Client: A phenylalanine on one of the target's helices sits amid the binding site, next to a stretch of β-sheet. The target is a gene transfer agent protein from Roseovarius, possibly a single domain of it, and the binder is a nanobody.

Target: MNISDVMARLAAEVPELGGRIDGGRAFVDLIRSKKLPAQSVAAYVFPSGIQGGRPDAASGVFSQMLTHRTSVVIFAQSFDRTGAASLDKIDQFLMRVVRALAGWAPGDEVGVFRFERGQLMSSGAGVLAYQLDFSIDDQLRILS

Starting binder: EVQLVESGGGLVQAGGSLRLSCVASGIILRNRIMAWYRQPPGNERDWVATIVGEFKAYADSVKGRFTVSRDNAKNTLYLQMNSLEPEDTATYYCWDFLKDIWGQGTLVTVSS

This is the structural model for those sequences.
């Protein structure tokens, strides 16, 4: 599973991000800088785990389903100079991100993404951070 | 009131190991963006490691030697430090990125 494919899908399907989609290295750099994103919205995509299923070995072939987890962390400013708009729009925006990935097959030989959970990671300084978790199954096969 | 309290520091010889703990109160750590920093004597705080869910990242100087982890049942963040070197001598802090809240720190001294 390729994180750059997820980023490209989000760029295509969620134009509100305006290309402010970065990977895990940029996410770590953001945290190291101790600065929140300056933009009204930004997304960071990174692999967040692999879970092995029950293995199966038959006729010289080892087979195991692998569940790949991918996280999308979205920072959104809740700044409200007009008193109304940014928090009301955040739910619509989050659902556009969910719809961009859930049910999407990045390749013919790969399953489809499932939405697993979304959680507010709490906030400070007028910024909300949401973590959206997705997973996709892939087959590990080894000739034994 | 949100508090982060580090512990587990102390004096250890080079090559030794320590595990630091950061106990949180007033927040639930499970989904928080958390980091460990260290401040060597007379220097600035340097980033050591970050944890977000199962995602972990490390400074180059500690990769392969340090492991960050979280026990959600105990609401505690850990830093396992192996193969310690004198350059690892510092006060270690845990930090909540979004709240910008630091613990008081725990001193680690690595003697040669």
């Amino acid at each position: 599973m390729n994180i750059s494919d997820v980023m490209a899908r989000l760029a295509a399907e969620v134009p509100e991000l305006g290309g402010r989609i970065d990977g895990g290295r940029a996410f770590v750099d953001l945290i190291r800088s101790k600065k929140l994103p300056a933009q009204s919205v930004a997304a960071y995509v990174f692999p967040s785990g692999i879970q092995g299923g029950r293995p199966d070995a038959a006729s010289g072939v080892f087979s195991q389903m692998l569940t790949h987890r991918t996280s999308v962390v979205i920072f959104a400013q809740s700044f409200d100079r007009t008193g109304a708009a940014s928090l009301d729009k955040i739910d619509q925006f989050l659902m556009r991100v969910v719809r961009a990935l859930a049910g999407w097959a990045p390749g013919d030989e790969v399953g489809v993404f499932r939405f697993e959970r979304g959680q507010l990671m709490s906030s400070g300084a007028g910024v909300l951070a949401y973590q959206l978790d997705f997973s996709i199954d892939d087959q590990l096969r080894i000739l034994s | 009131e949100v508090q982060l309290v580090e512990s587990g520091g102390g004096l250890v010889q080079a090559g030794g190991s320590l595990r630091l703990s950061c106990v949180a109160s007033g927040i639930i750590l499970r989904n928080r963006i958390m980091a460990w920093y260290r401040q060597p004597p007379g220097n600035e705080r340097d980033w050591v490691a970050t944890i977000v869910g199962e995602f972990k990242a490390y400074a180059d100087s500690v990769k392969g030697r340090f492991t960050v982890s979280r026990d959600n049942a105990k609401n505690t963040l850990y830093l396992q430090m192996n193969s310690l070197e004198p350059e690892d001598t510092a006060t270690y802090y845990c930090w909540d990125f979004l709240k910008d809240i630091w613990g008081q720190g725990t001193l680690v001294t690595v003697s040669s």

Consultant: That is the target's Phe27, which the binder's Ile33, Val52 and Phe55 all touch at the outset. Numbering is sequential along each chain, with no antibody scheme. Every structure and outcome here is a computed prediction, not a measurement. Each trial mutates the working design, meaning the best binder so far, and is compared with it.

Client: Do Leu98 to Tyr and Lys99 to Ala, in CDR3, weaken the interaction?

Consultant: Yes, the predicted interaction weakens greatly, and no reliable pose emerges. Leu98 lies against the target's Phe75, Met121 and Ala129, while Lys99 only grazes the surface. Tyrosine may be too large for that nonpolar patch, though the two mutations cannot be separated.

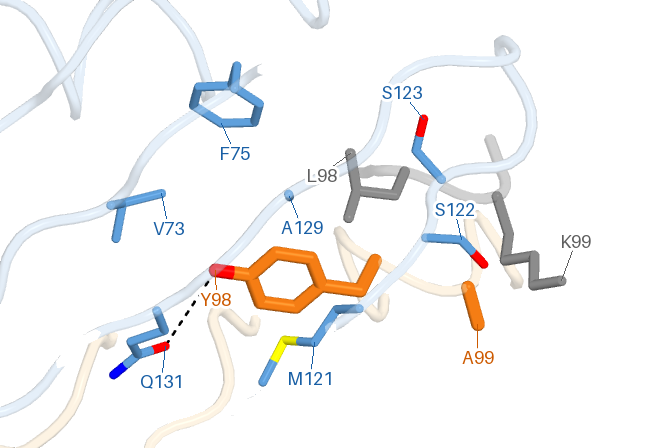
Leu98 to Tyr and Lys99 to Ala near target Phe75, Met121 and Ser122, with old side chains gray, new ones orange and target residues blue. Dashes in these pictures mark polar contacts in a single prediction; only those that persist from model to model count as bonds in the text.

Client: Is binding diminished with Asn31 to Tyr and Ile33 to Tyr, in CDR1?

Consultant: No, predicted binding is enhanced, and this becomes the working design. Position 31 trades a hydrogen bond to the target's Gln119 for contact with Arg117. Tyr33 keeps isoleucine's contacts with the target's Phe27 and Met121 and adds a hydrogen bond to Gln131, plausibly suiting a nonpolar patch with a polar edge. The binder's Glu54 also gains a backbone hydrogen bond to the target's Pro47.

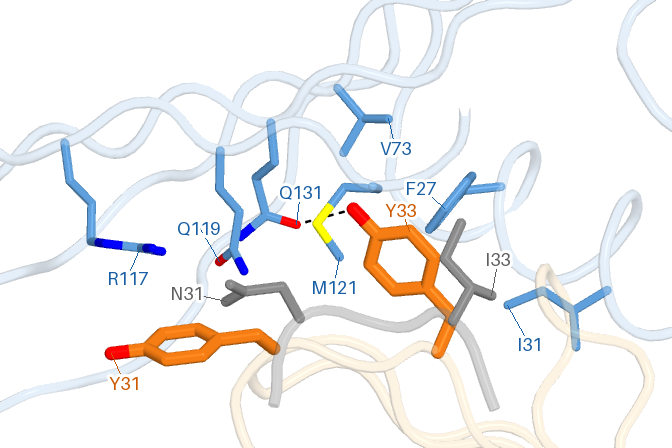
Asn31 to Tyr and Ile33 to Tyr beside target Phe27, Arg117, Met121 and Gln131.

Client: Tell me whether Arg30 to Val and Tyr33 to Trp affect binding.

Consultant: They seem to: predicted binding weakens sharply. Val30 removes a positive charge near the target's Arg69 but makes no lasting contact. Trp33 still bonds to the target's Gln131 and reaches Val73, Phe75 and Ala129, yet the binder's Glu54 loses its hold on Pro47. The larger ring may shift the binder.

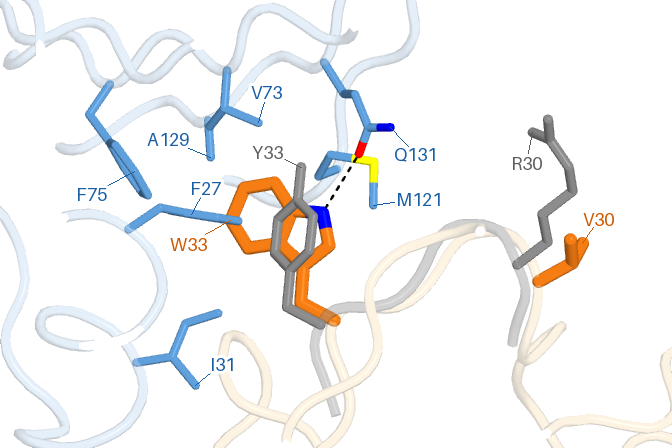
Arg30 to Val and Tyr33 to Trp, with target Phe27, Val73, Phe75 and Gln131.

Client: Do Phe55 to Leu in CDR2 and Phe97 to Leu in CDR3 make it a weaker binder?

Consultant: No, a stronger one in the predictions, so both carry forward. Position 55 stays on the target's Gly24 and exchanges Arg25 for Pro47. Leu97 keeps only the target's Leu36, giving up Leu30, Ile31, Lys34 and Lys35. Elsewhere, the binder's Tyr31 gains the target's Met121, and Leu98 gains Ala129. Smaller side chains may let it settle differently, but the contacts don't clearly explain the gain.

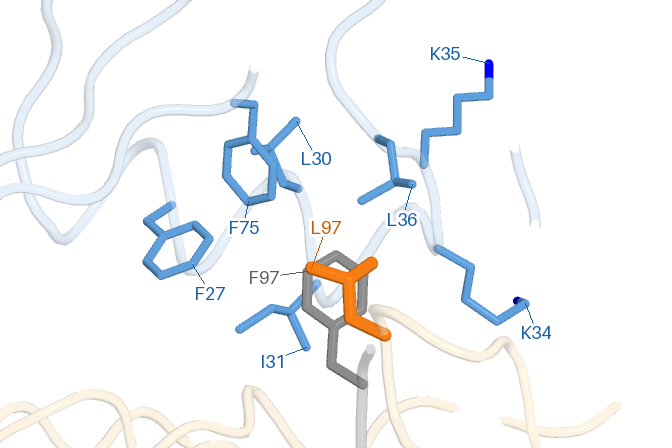
Phe97 to Leu near target Leu30, Ile31, Lys34 and Leu36.

Client: Rate Glu54 to Gln and Trp95 to Asp as positive, negative or null for affinity.

Consultant: Strongly negative, the predictions say. Gln54 stays by the target's Ser48 and Gly49 but loses the backbone bond to Pro47. Trp95 rests on the target's Ile31 and Lys34, whereas Asp95 forms a salt bridge with Lys34, and the binder's Trp102 leaves that lysine. An exposed charge pair may be poor compensation for aromatic cover.

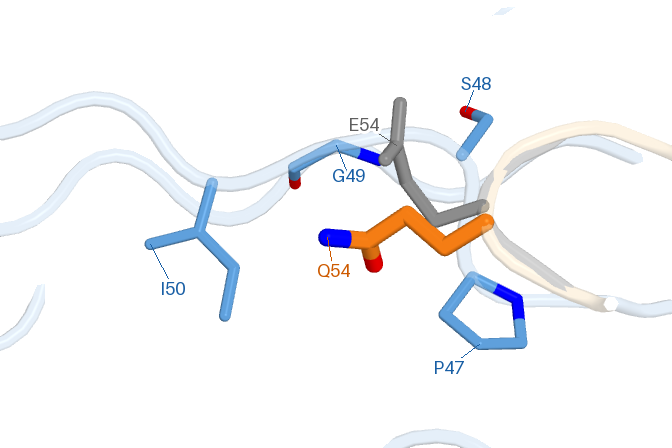
Glu54 to Gln beside target Pro47, Ser48 and Gly49.

Client: Do Glu54 to Trp and Ala57 to Gln weaken the interaction?

Consultant: Yes, severely in the predictions, which give no dependable placement. Glu54 runs along the target's strand from Pro47 to Gly49, and Ala57 meets its Val28. Either spot may lack room for a larger residue.

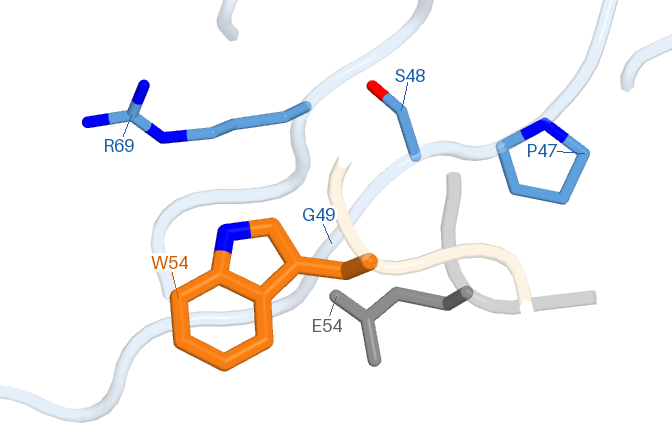
Glu54 to Trp near target Pro47, Ser48, Gly49 and Arg69.

Client: Is binding diminished in the variant with Met34 to Arg and Leu97 to Val?

Consultant: Yes, predicted binding is diminished. Met34 only brushes the target's Ile31, and Arg34 finds no stable partner. Position 97 moves from the target's Leu36 to Ile31, perhaps because valine has less reach. The binder's Tyr31 gains a hydrogen bond to the target's Asp133, but the variant still falls short.

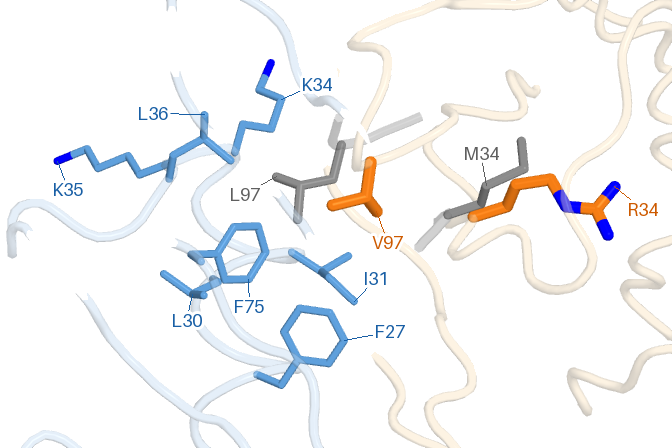
Met34 to Arg and Leu97 to Val, with target Ile31 and Leu36.

Client: Tell me whether Tyr33 to Phe and Thr50 to Leu affect binding.

Consultant: They appear to: modelled binding falls steeply, and the pose is uncertain. Phenylalanine lacks the hydroxyl with which Tyr33 bonds to the target's Gln131. Leucine could also crowd the target's Ile31, where Thr50 sits, so the hydroxyl's worth isn't isolated.

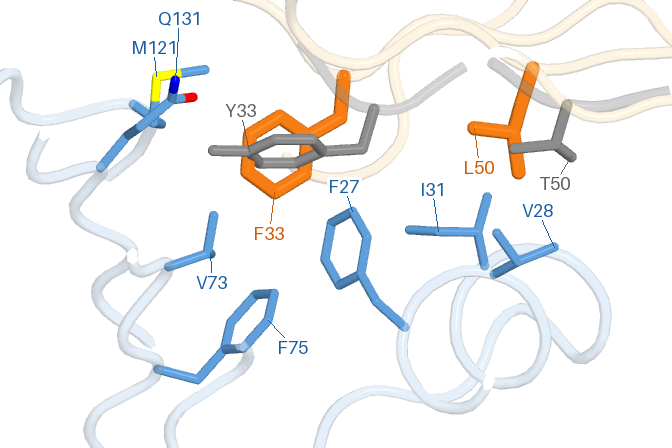
Tyr33 to Phe and Thr50 to Leu near target Phe27, Ile31 and Gln131.

Client: Do Val52 to Ala and Leu55 to Asp make it a weaker binder?

Consultant: Yes, far weaker by prediction, with no convincing complex. Val52 touches the target's Phe27 and Phe46, and Leu55 its Gly24 and Pro47. Shrinking one and charging the other probably strips away nonpolar contact.

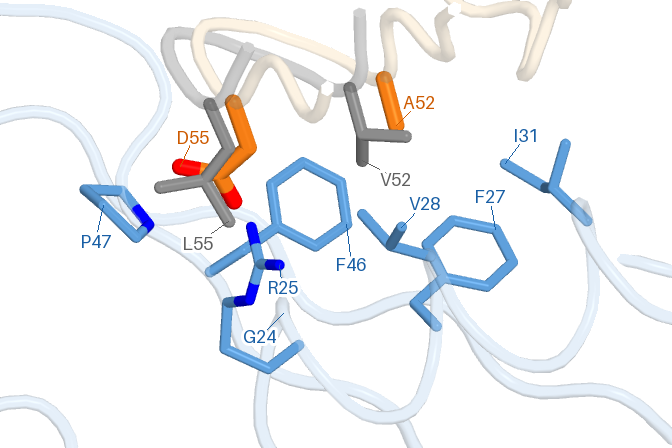
Val52 to Ala and Leu55 to Asp, laid onto the earlier design's pose, near target Gly24, Phe27, Phe46 and Pro47.

Client: How do Leu55 to Ile and Leu98 to Arg rate for affinity?

Consultant: Very negative, most likely; the computed binder finds no settled position. Isoleucine alters the shape facing the target's Gly24 and Pro47. Leu98 touches the target's Met121 and Ala129, with a backbone bond to Gly124, and arginine's charge may suit that greasy spot poorly.

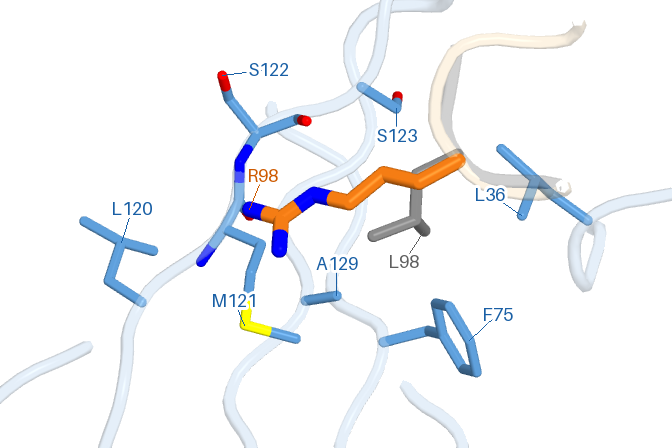
Leu98 to Arg, laid onto the earlier design's pose, near target Phe75, Met121 and Ala129.

Client: Do Tyr31 to Leu and Leu97 to Asn weaken the interaction?

Consultant: Yes, the modelled interaction is much weaker, and its geometry is unclear. The pair removes the ring lying over the target's Gln119 and Met121 and puts an amide where leucine meets its Leu36. Either could cost nonpolar contact.

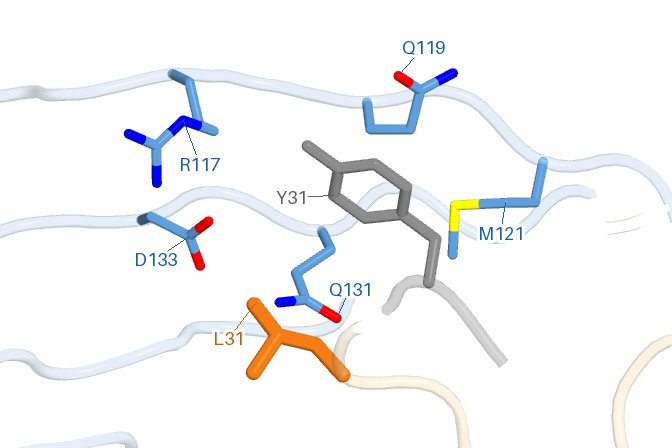
Tyr31 to Leu, laid onto the earlier design's pose, near target Arg117, Gln119 and Met121.

Client: Is binding diminished with Met34 to Leu and Leu97 to Val?

Consultant: Yes, heavily diminished in the predictions. Val97 again swaps the target's Leu36 for Ile31, Leu34 makes no consistent contact, and the binder's Tyr31 loses the target's Met121. This differs from the earlier Val97 variant only at position 34, so leucine fares worse there than arginine, perhaps through an effect on the nanobody's own fold.

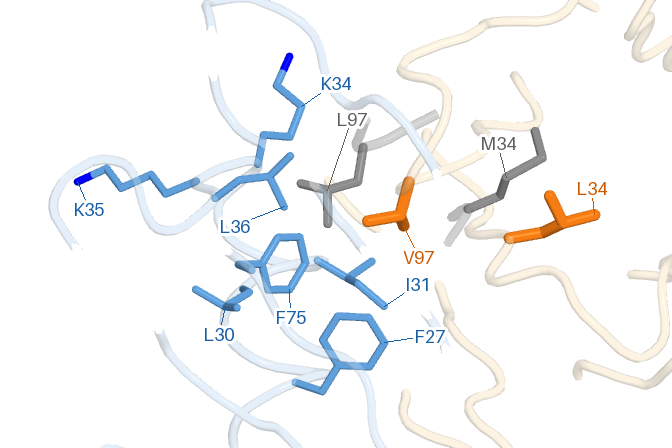
Met34 to Leu and Leu97 to Val, with target Ile31 and Leu36.

Client: Tell me whether Tyr33 to Glu and Leu98 to Gly affect binding.

Consultant: They seem to: expected binding drops a long way, with no trustworthy pose. Glutamate puts a charge where Tyr33 meets the target's Phe27, Ile31, Val73 and Met121. Glycine removes the side chain covering Met121 and Ala129. Both probably erode the hydrophobic center.

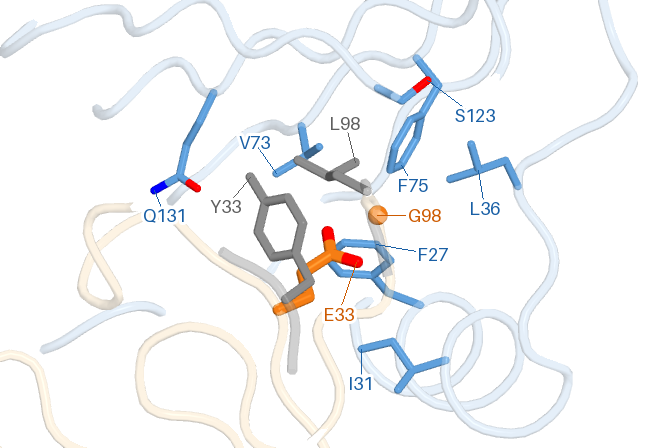
Tyr33 to Glu and Leu98 to Gly, laid onto the earlier design's pose, near target Phe27, Val73 and Phe75.

Client: Do Tyr31 to Trp and Gly53 to Pro make it a weaker binder?

Consultant: Yes, it is predicted to be much weaker, and its position is unresolved. Tryptophan may fit the target's Gln119 and Met121 less well than tyrosine. Gly53 hardly contacts the target, but proline could distort the backbone next to the binder's Glu54.

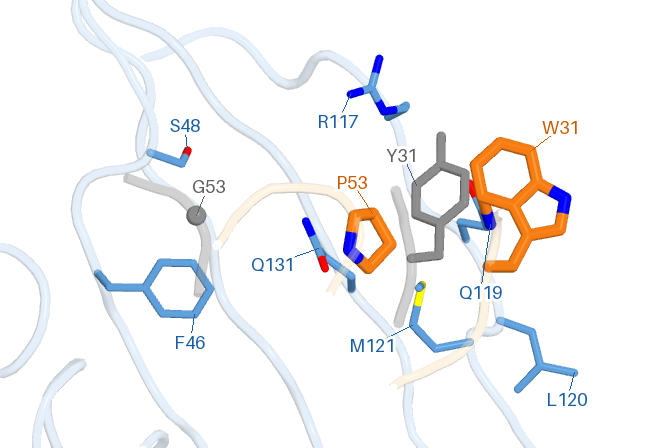
Tyr31 to Trp and Gly53 to Pro near target Phe46, Ser48, Gln119 and Met121.

Client: Rate Tyr33 to Ile and Glu54 to Asp for affinity.

Consultant: Strongly negative as computed, without a credible pose. Isoleucine, the starting residue, cannot offer Tyr33's hydrogen bond to the target's Gln131. Aspartate keeps the charge at position 54 but shortens the side chain lying along the target's Ser48 and Gly49.

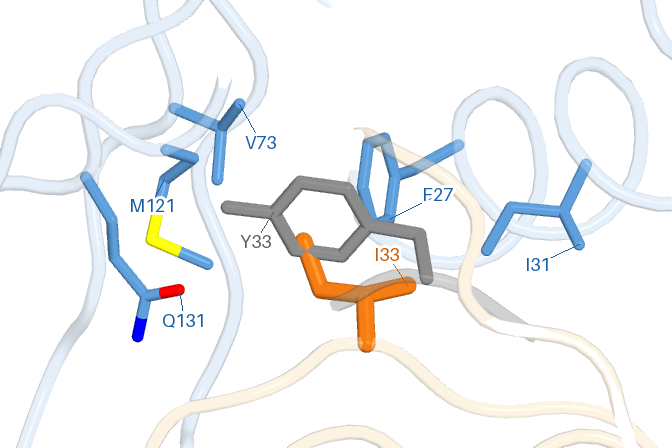
Tyr33 to Ile near target Phe27, Met121 and Gln131.

Client: Does Tyr33 to Ile with Lys99 to Leu weaken the interaction?

Consultant: Yes, the predicted loss is large, and again no pose is reliable. Lys99 only skims the target's Ser122 and Ser123. Since both Ile33 variants of this design fare badly, the missing tyrosine is the likelier cause, though it is never reverted alone.

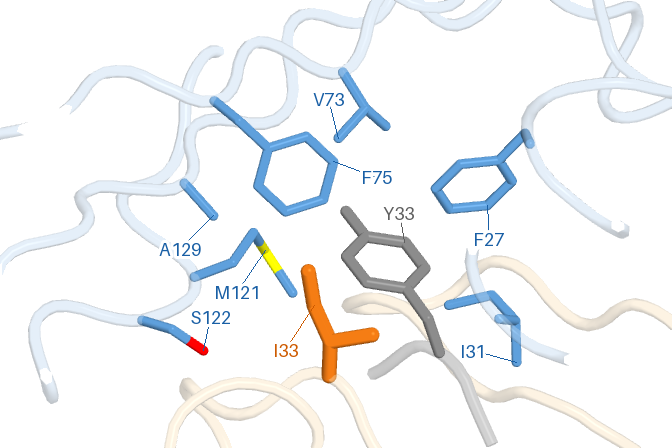
Tyr33 to Ile near target Phe27, Ile31, Phe75 and Met121.

Client: Is binding diminished with Tyr31 to Ile and Glu54 to Pro?

Consultant: Yes, predicted binding is greatly diminished, with no well-defined complex. Isoleucine takes the ring off the target's Gln119 and Met121. Proline has no amide hydrogen and restricts the backbone, which could break position 54's pairing with the target's Pro47.

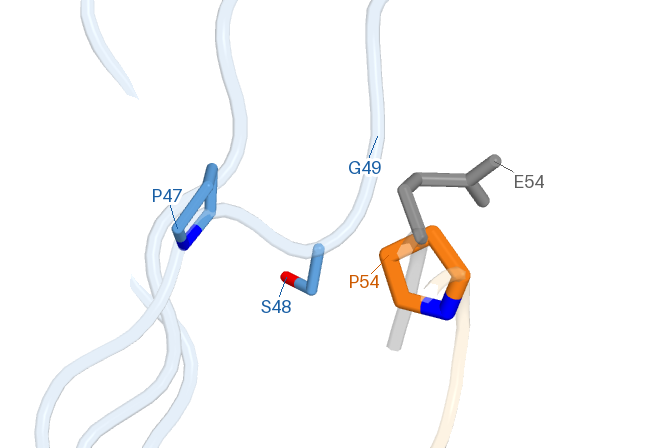
Glu54 to Pro beside target Pro47, Ser48 and Gly49.

Client: Tell me whether Arg32 to His and Leu97 to Tyr affect binding.

Consultant: They seem to: predicted binding improves, and both join the working design. Arg32 only grazes the target's Met121, and His32 has no persistent contact. Where Leu97 reaches just the target's Leu36, Tyr97 lies against Leu30, Ile31, Lys34, Lys35 and Phe75 and hydrogen-bonds to the Lys35 backbone. That plausibly outweighs the binder's Tyr37 losing its bonds to the target's Ile31 and Arg32 backbone, and Ala57 leaving Val28, though histidine may contribute too.

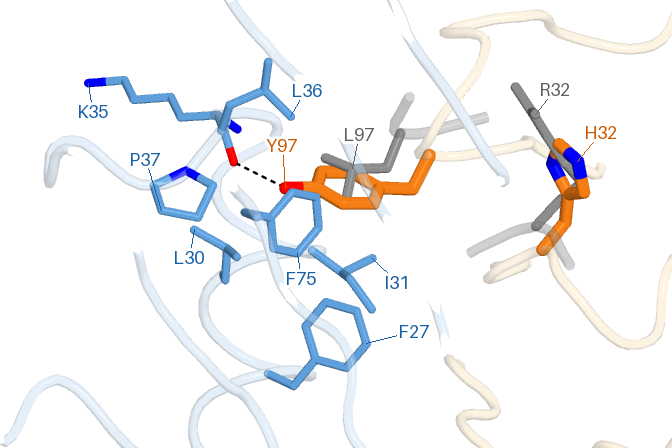
Arg32 to His and Leu97 to Tyr, with target Leu30, Ile31, Lys35 and Phe75.

Client: Which design is best overall?

Consultant: That one, with Tyr31, His32, Tyr33, Leu55 and Tyr97. It is predicted to bind far better than the start, through a confidently modelled interface.

Final binder: EVQLVESGGGLVQAGGSLRLSCVASGIILRYHYMAWYRQPPGNERDWVATIVGELKAYADSVKGRFTVSRDNAKNTLYLQMNSLEPEDTATYYCWDYLKDIWGQGTLVTVSS

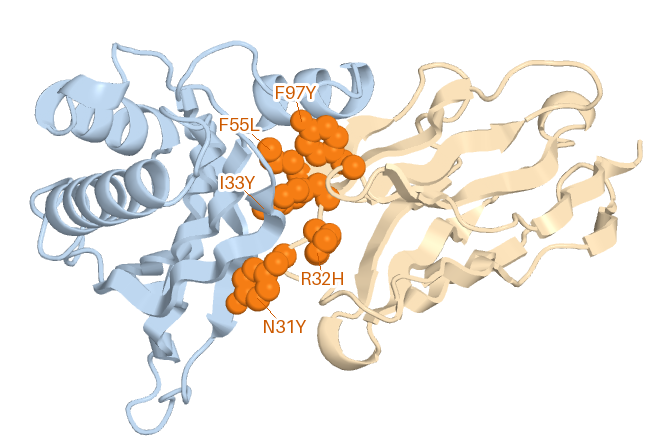
The final complex, target pale blue and binder pale orange, with side chains that differ from the start as orange spheres.

Client: What does this target want from a binder?

Consultant: The predictions favor hydrophobic cover with hydrogen bonds at its edges. On the binder, they favor Tyr33 over the target's Phe27, Ile31 and Met121, bonded to Gln131, and Tyr31 across the strand bearing Arg117, Gln119 and Met121. Position 97 does best as a tyrosine bonded to the target's Lys35 backbone; a ring alone may not suffice, since the variant replacing phenylalanine with leucine also improves.

They favor keeping the binder's Leu98 on the target's Phe75 and Met121, and Trp95 on Lys34. In CDR2, compact Thr50 and Val52 meet the target's helix, Leu55 meets Gly24 and Pro47, and Glu54 pairs with the Pro47 backbone.

They disfavor charges at binder positions 33, 55, 95 and 98, extra bulk at 33, 50, 57 and 98, proline at 53 or 54, and replacing Tyr31, Met34 or Glu54. Because the mutations come in pairs, each of these preferences remains an inference.